# Nanobody edits at a cytochrome c interface

The target was a bacterial cytochrome c (mono- and diheme variants), possibly a single domain of the protein.

Target sequence: MKTLKRACTAAGLFTLAAGLALPLAGRAQERDPDDLIQRGRYLAQVASCNDCHTPGYFMSGGQVPETLWLTGDNFGWRGPWGTTYGSNLRLYLQNLSEEEWIRDARTLRRRPPMPWFNLNIMEEDDLRALYHYIRSLGEPGEPAPAYVPPDQEPATAYARFPSPPPGE

Starting nanobody, numbered sequentially along the chain: QVKLEESGGGLVQAGGSLRLSCAASGSTFRIFSMGWFRQAPGKEREFVADIMWGGGDTYYADSVKGRFTIYRDNYKNTVYLQMNSLKPEDTAVYYCNAVLWSTFITYWGQGTQVTVSS

Folding the sequences together gives this model.
């Protein structure tokens, strides 16, 4: 009777169902530039790159168009270390390879308020993401002002901090 | 609070070398930075070099770049100023300072005389 052969044909449906269980995980491990750029944009915000490297970002509560992001800032940060400026990160990275950036990020030192110690420990995939994001931004514009030593007065506006207690 | 004690000054011929030392004692775990200033007779005290204690970043006045090197020994809470290729214009009293990160008060040493004869 043909009924038992139709039961064997149902075993073929089991084979097709087994074929549908193939994992897709192998395609998710490659570095995708769009995924890196999206991750880098997130990191530039939450790791506070914009706070000092984007003009007006900190003082506006982040209300600066992305067209100006990471172009450096003319607003100085003045303390016992002198006056420092958030550099133009678009300019900084345009002449670095990804590997040169990772090496620099691991070893750089800066004066306050740049949190170089946090950058030194950032995971490599996140450093790659930042690299690709920053490189995807538009024209870099001009350099930020140069460092001003502690015994000189900067020509630009600045935040003065920290200050000693009054009467010291 | 910290106390600072400079040493290593003296008389040296032009082109010679000296190494200044500045040892900090007291609340040294709070050191943010140490540095050197100098004052020639009749002139304002001027910046020479400094070093950030946390990261070791250094900066030099233009007049001493390439000739002077600032460095530290964190075990001894001491900063050094290696002065090479000395010129008569380097003659001054050299003052060490320290800035503490808890208060950002600046502490000064008493100074050490450096005299460069021509």
């Amino acid at each position: 009777m043909k009924t038992l052969k139709r039961a064997c044909t149902a075993a073929g449906l089991f084979t097709l169902a087994a074929g549908l269980a193939l994992p897709l995980a192998g395609r998710a491990q490659e570095r995708d530039p769009d995924d890196l750029i999206q991750r880098g944009r997130y990191l530039a915000q939450v790791a506070s790159c914009n706070d000092c490297h984007t003009p007006g970002y900190f003082m506006s509560g982040g209300q600066v168009p992305e067209t100006l992001w990471l172009t450096g800032d003319n607003f100085g940060w003045r303390g016992p270390w002198g006056t420092t400026y958030g550099s133009n990160l678009r300019l900084y990275l345009q002449n670095l390879s990804e590997e040169e950036w990772i090496r620099d990020a691991r070893t750089l030192r800066r004066r306050p308020p740049m949190p170089w110690f946090n950058l030194n420990i950032m995971e490599e995939d996140d450093l790659r993401a930042l690299y690709h994001y920053i490189r995807s931004l538009g024209e870099p514009g001009e350099p930020a002002p140069a460092y001003v030593p502690p015994d000189q007065e900067p020509a630009t506006a600045y935040a003065r901090f920290p200050s000693p207690p009054p009467g010291e | 609070q910290v106390k600072l004690e400079e040493s290593g000054g003296g008389l040296v011929q032009a082109g010679g070398s000296l190494r200044l030392s500045c040892a900090a004692s007291g609340s040294t775990f709070r050191i943010f930075s140490m540095g050197w200033f100098r004052q020639a007779p009749g002139k304002e005290r001027e910046f020479v070099a400094d070093i950030m204690w946390g990261g070791g970043d250094t900066y030099y006045a233009d007049s001493v770049k390439g000739r002077f090197t600032i460095y530290r020994d964190n075990y001894k809470n001491t900063v050094y100023l290696q002065m090479n290729s000395l010129k008569p214009e380097d003659t001054a009293v050299y003052y060490c300072n320290a800035v503490l990160w808890s208060t950002f008060i600046t502490y000064w040493g008493q100074g050490t005389q450096v005299t460069v004869s021509s």

All structures and binding outcomes were predicted from modelled interfaces rather than measured.

## CDR2 beside target R111

The first candidate combined D50Y and G54I. Binder D50 had formed a salt bridge with target R111, while G54 had only grazed target W116. The predicted consequence was impaired binding. The candidate could not be placed reliably on the target, and the starting design remained the reference. Loss of the charge pair was a plausible cause, although the two edits were not separated.

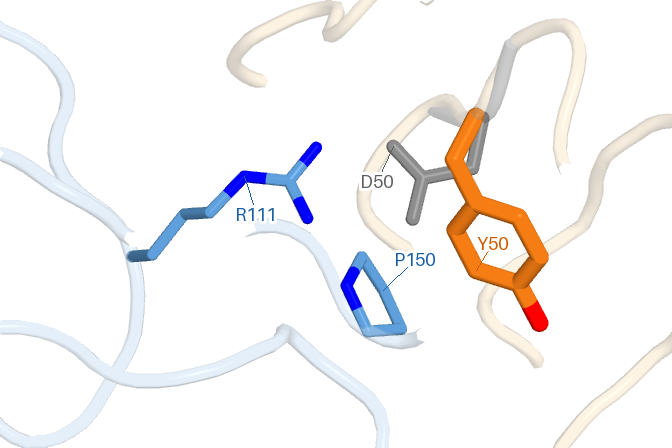
D50Y overlaid on the reference pose near target R111 and P150, with the old side chain gray, the new one orange and target residues blue. Only one of the repeated predictions is pictured each time, with dashes for its possible hydrogen bonds; the discussion ignores those that don't recur across predictions.

## CDR3 along target P80, P162 and E168

V99L lengthened a binder side chain that had rested against target P80. With this edit, recognition of the target was expected to deteriorate. No well-defined binding mode emerged. Leucine is also hydrophobic, but it is larger and branches farther from the backbone, so it may have fitted the proline ring less well.

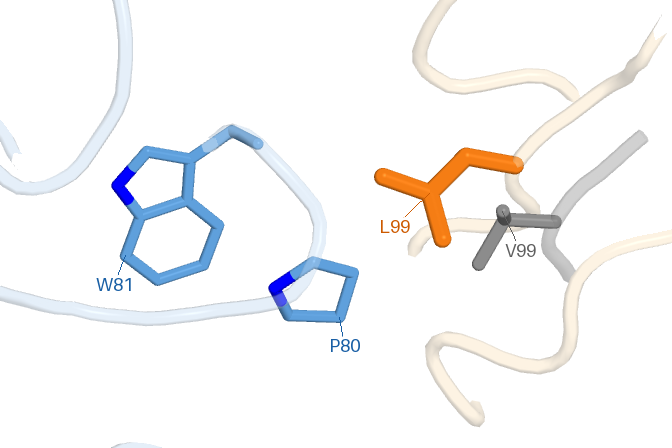
V99L beside target P80 and W81.

I105L moved a branch in the binder residue that had lain against target E168. The model estimated that the edit diminished binding. The candidate's position on the target was uncertain, and the original contact did not explain why so similar a residue fared worse.

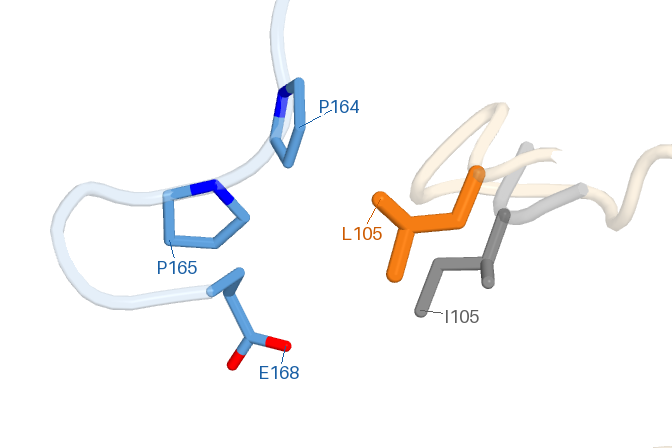
I105L with target P164, P165 and E168.

F104L replaced a binder ring that had touched target P80 and P162. This variant was predicted to associate less readily than the reference. Its contacts could not be assigned with confidence. Aromatic faces stack well against proline, an interaction that leucine probably could not reproduce.

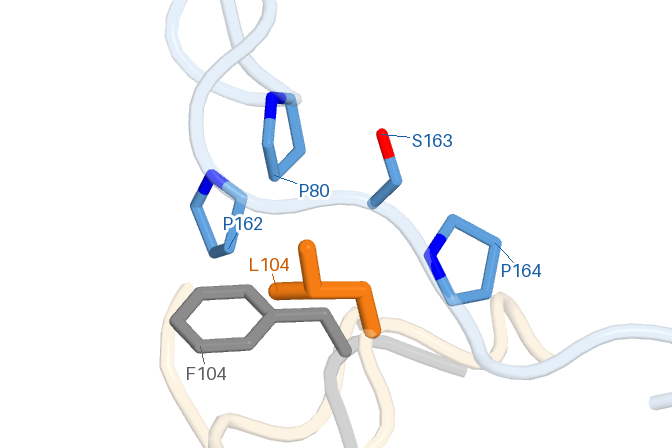
F104L among target P80, P162, S163 and P164.

## CDR2 at target Y147

Y59Q put a flexible amide in place of a binder ring that had contacted target Y147 and P149. Given this edit, the nanobody was expected to bind far better, and the candidate became the reference. Q59 kept the contact with Y147 and met target R111 instead of P149, while binder D57 gained a contact with target R110. The slimmer side chain may have let CDR2 settle more closely against the arginines.

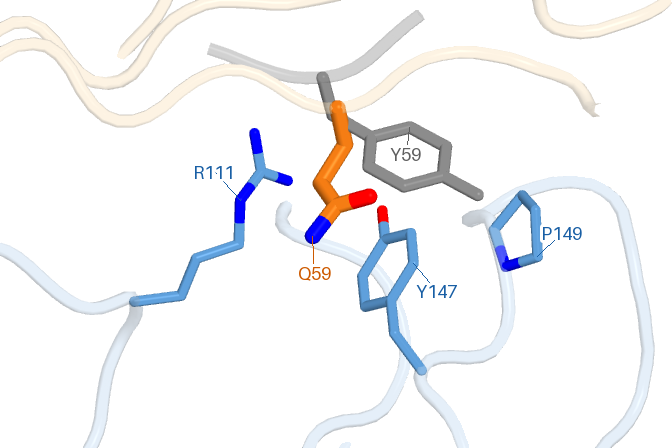
Y59Q with target R111, Y147 and P149.

## CDR3 at target P80

With Q59 carried forward, V99A trimmed the binder valine that had leaned on target P80. A large loss of predicted binding followed. The model found no dependable placement, and alanine was probably too small to cover the proline. Taken with V99L, this suggested a position suited to the size and shape of valine.

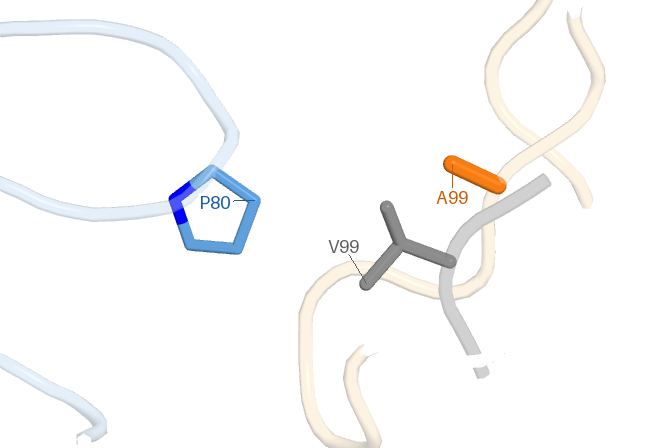
V99A opposite target P80.

## CDR1 and CDR2 around target W81 and R109 to P112

D57Q removed the charge from a binder residue that had touched target R110 and formed a salt bridge with R111. Modelled recognition deteriorated sharply. No reliable complex was obtained. Glutamine can form hydrogen bonds, but it is longer and neutral, and it likely could not replace aspartate beside these positive side chains.

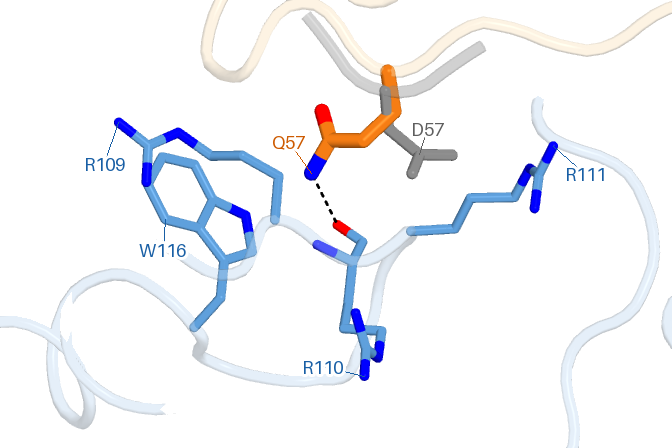
D57Q near target R109, R110, R111 and W116.

D50Y was next made alone, again replacing a binder aspartate paired with target R111. The model estimated that it greatly diminished binding. The binder's orientation was left unresolved. The edit was therefore unfavorable even without G54I, probably through the lost salt bridge, the bulk of tyrosine or both.

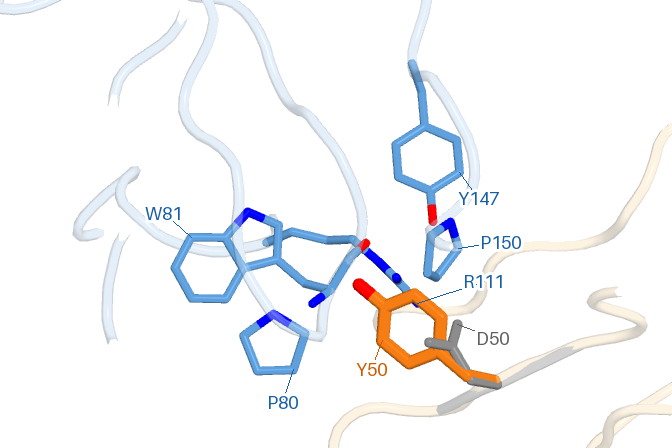
D50Y overlaid on the reference pose among target P80, W81, R111, Y147 and P150.

Another candidate paired F32W in CDR1 with D57N. Binder F32 had sat against target W81 and P112, and D57 had engaged R110 and R111. The variant was predicted to associate much less readily than the reference. It had no convincing bound arrangement. Asparagine keeps roughly the size of aspartate without its charge, so the result fitted a need for the salt bridge, but the larger ring at position 32 could also have been responsible.

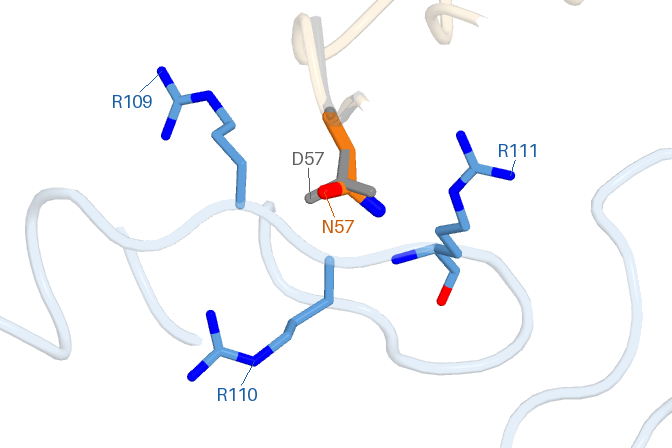
D57N overlaid on the reference pose beside target R109, R110 and R111.

M52L changed a binder residue that had lain against target W81 and R111. With leucine there, the nanobody was expected to bind far worse. New contacts could not be established. The flexible, unbranched chain of methionine may have followed these large side chains in a way that branched leucine could not.

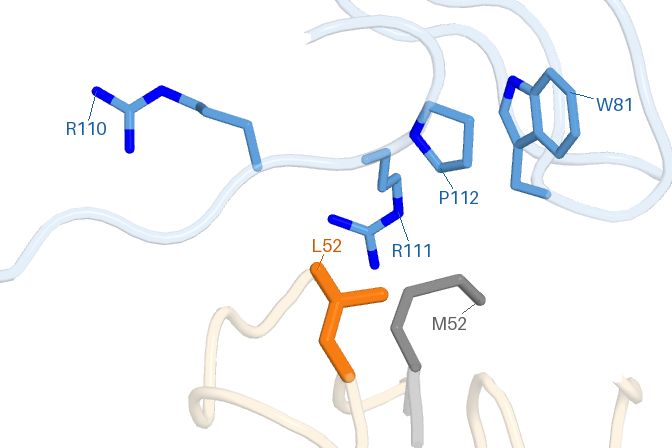
M52L with target W81, R110, R111 and P112.

D57F substituted an aromatic ring for the binder carboxylate beside target R110 and R111. The computed result was a severe impairment of binding. The model did not settle on a pose. Although phenylalanine can stack on arginine, all three replacements at position 57 removed the negative charge, which was the simplest explanation for their shared outcome.

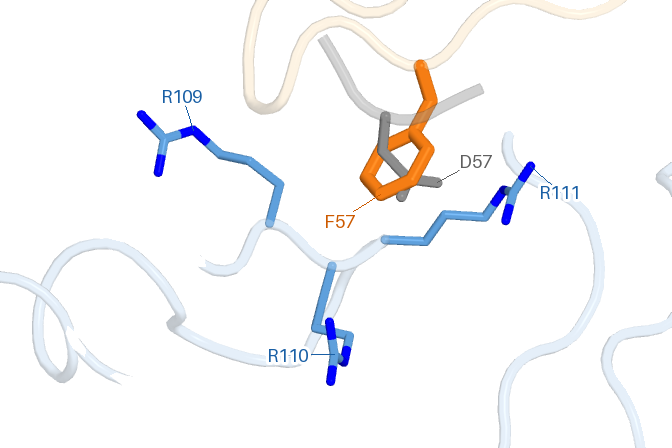
D57F beside target R109, R110 and R111.

G55D added an acidic side chain where the binder had only brushed target R109 and W116. Once it was made, predicted recognition fell steeply. The bound geometry was uncertain, even with an arginine nearby as a possible partner. The loop may have needed the backbone freedom of glycine, or lacked room for a side chain.

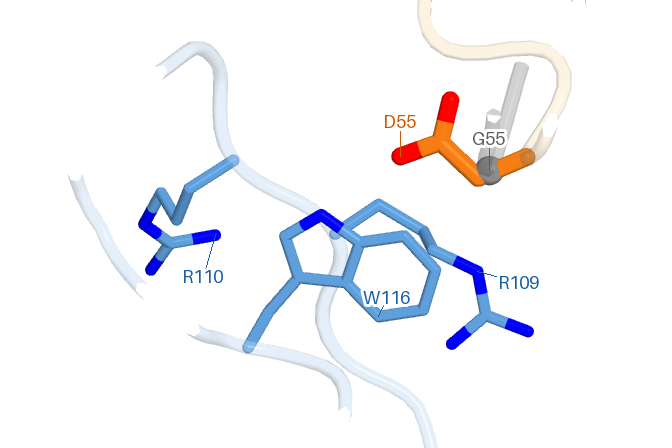
G55D near target R109, R110 and W116.

## CDR3 and CDR1 near target P162 and P80

F104V shrank the binder residue that, in this reference, had contacted target P162. The model estimated that the edit reduced binding. V104 nevertheless touched both P80 and P162. As leucine had also fared worse than phenylalanine, a broad aromatic face probably mattered more than simply reaching the prolines.

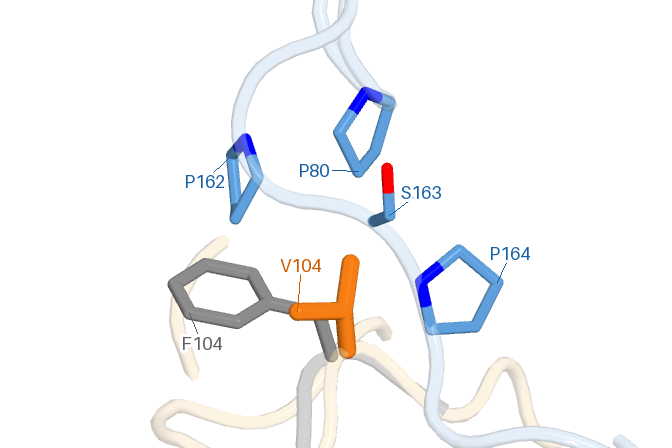
F104V among target P80, P162, S163 and P164.

S33L enlarged a small polar CDR1 residue that had made no consistent contact with the target. This variant was predicted to associate more readily than the reference, and it took over that role. L33 reached target P80. Elsewhere, binder M52 exchanged its contact with target W81 for one with P112, and D57 gained a backbone hydrogen bond to target R111. Leucine likely filled unused space beside the proline, and the adjustments in CDR2 may have added to the benefit.

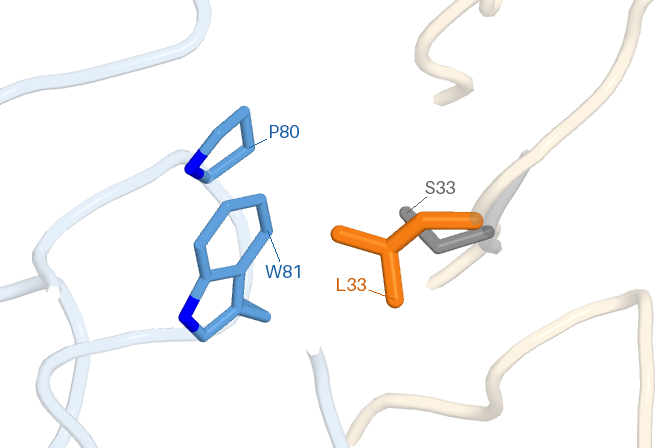
S33L beside target P80 and W81.

## CDR2 and CDR3 at target Y147 and E168

Q59K and I105K were made together on the reference carrying L33. Binder Q59 had touched target R111 and Y147, and I105 had touched E168. Given both lysines, the nanobody was expected to bind better, and both were kept. K59 retained the contacts of glutamine, plausibly through its long methylene chain. K105 made no lasting target contact, so there was no evidence of a salt bridge to E168. The contacts did not explain the gain, and neither edit could be credited alone.

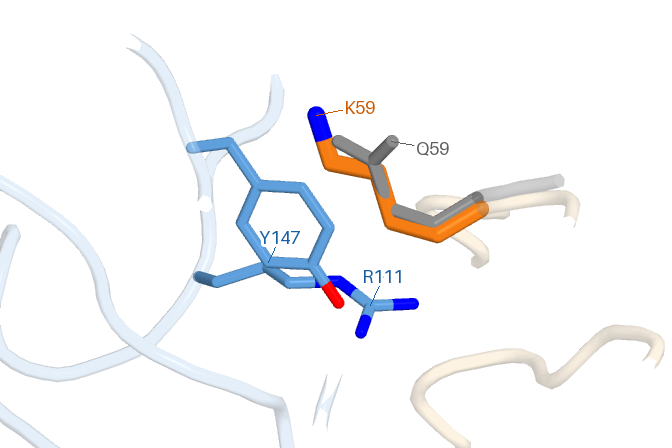
Q59K with target R111 and Y147.

## The whole interface

This last candidate was the best overall, with predicted binding far better than that of the starting nanobody and a confidently modelled interface. It differed from the start by S33L, Y59K and I105K.

Final sequence: QVKLEESGGGLVQAGGSLRLSCAASGSTFRIFLMGWFRQAPGKEREFVADIMWGGGDTKYADSVKGRFTIYRDNYKNTVYLQMNSLKPEDTAVYYCNAVLWSTFKTYWGQGTQVTVSS

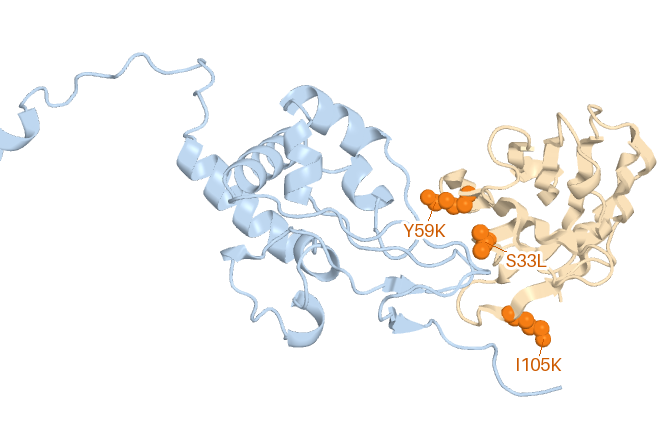
The final complex, with the target pale blue, the binder pale orange and the side chains of binder L33, K59 and K105 as orange spheres.

The predictions favored a binder that surrounded target R111. Binder D50 and D57 supplied salt bridges, while flexible M52 lay against R111 and P112. At position 59, a long, slender side chain reached both R111 and Y147: glutamine was favored over tyrosine, and lysine was kept as part of a paired edit. Binder G55 formed a backbone hydrogen bond with target R109.

Around target P80 and W81, the predictions favored closely fitted hydrophobic residues: leucine at binder position 33, valine at 99 and phenylalanine at 104, which also met target F161 in the final complex. Binder F32 touched W81, and framework F47 lay along target P149 to D151, although F32 was never edited alone and F47 was untested. Position 105 needed no steady contact in the final design.

The predictions argued against removing either aspartate's charge, placing aspartate at 55, exchanging M52 for leucine, resizing V99 or giving up the ring of F104. Even conservative replacements at these positions lowered predicted binding, whereas adding a hydrophobic contact with target P80 from previously idle position 33 raised it.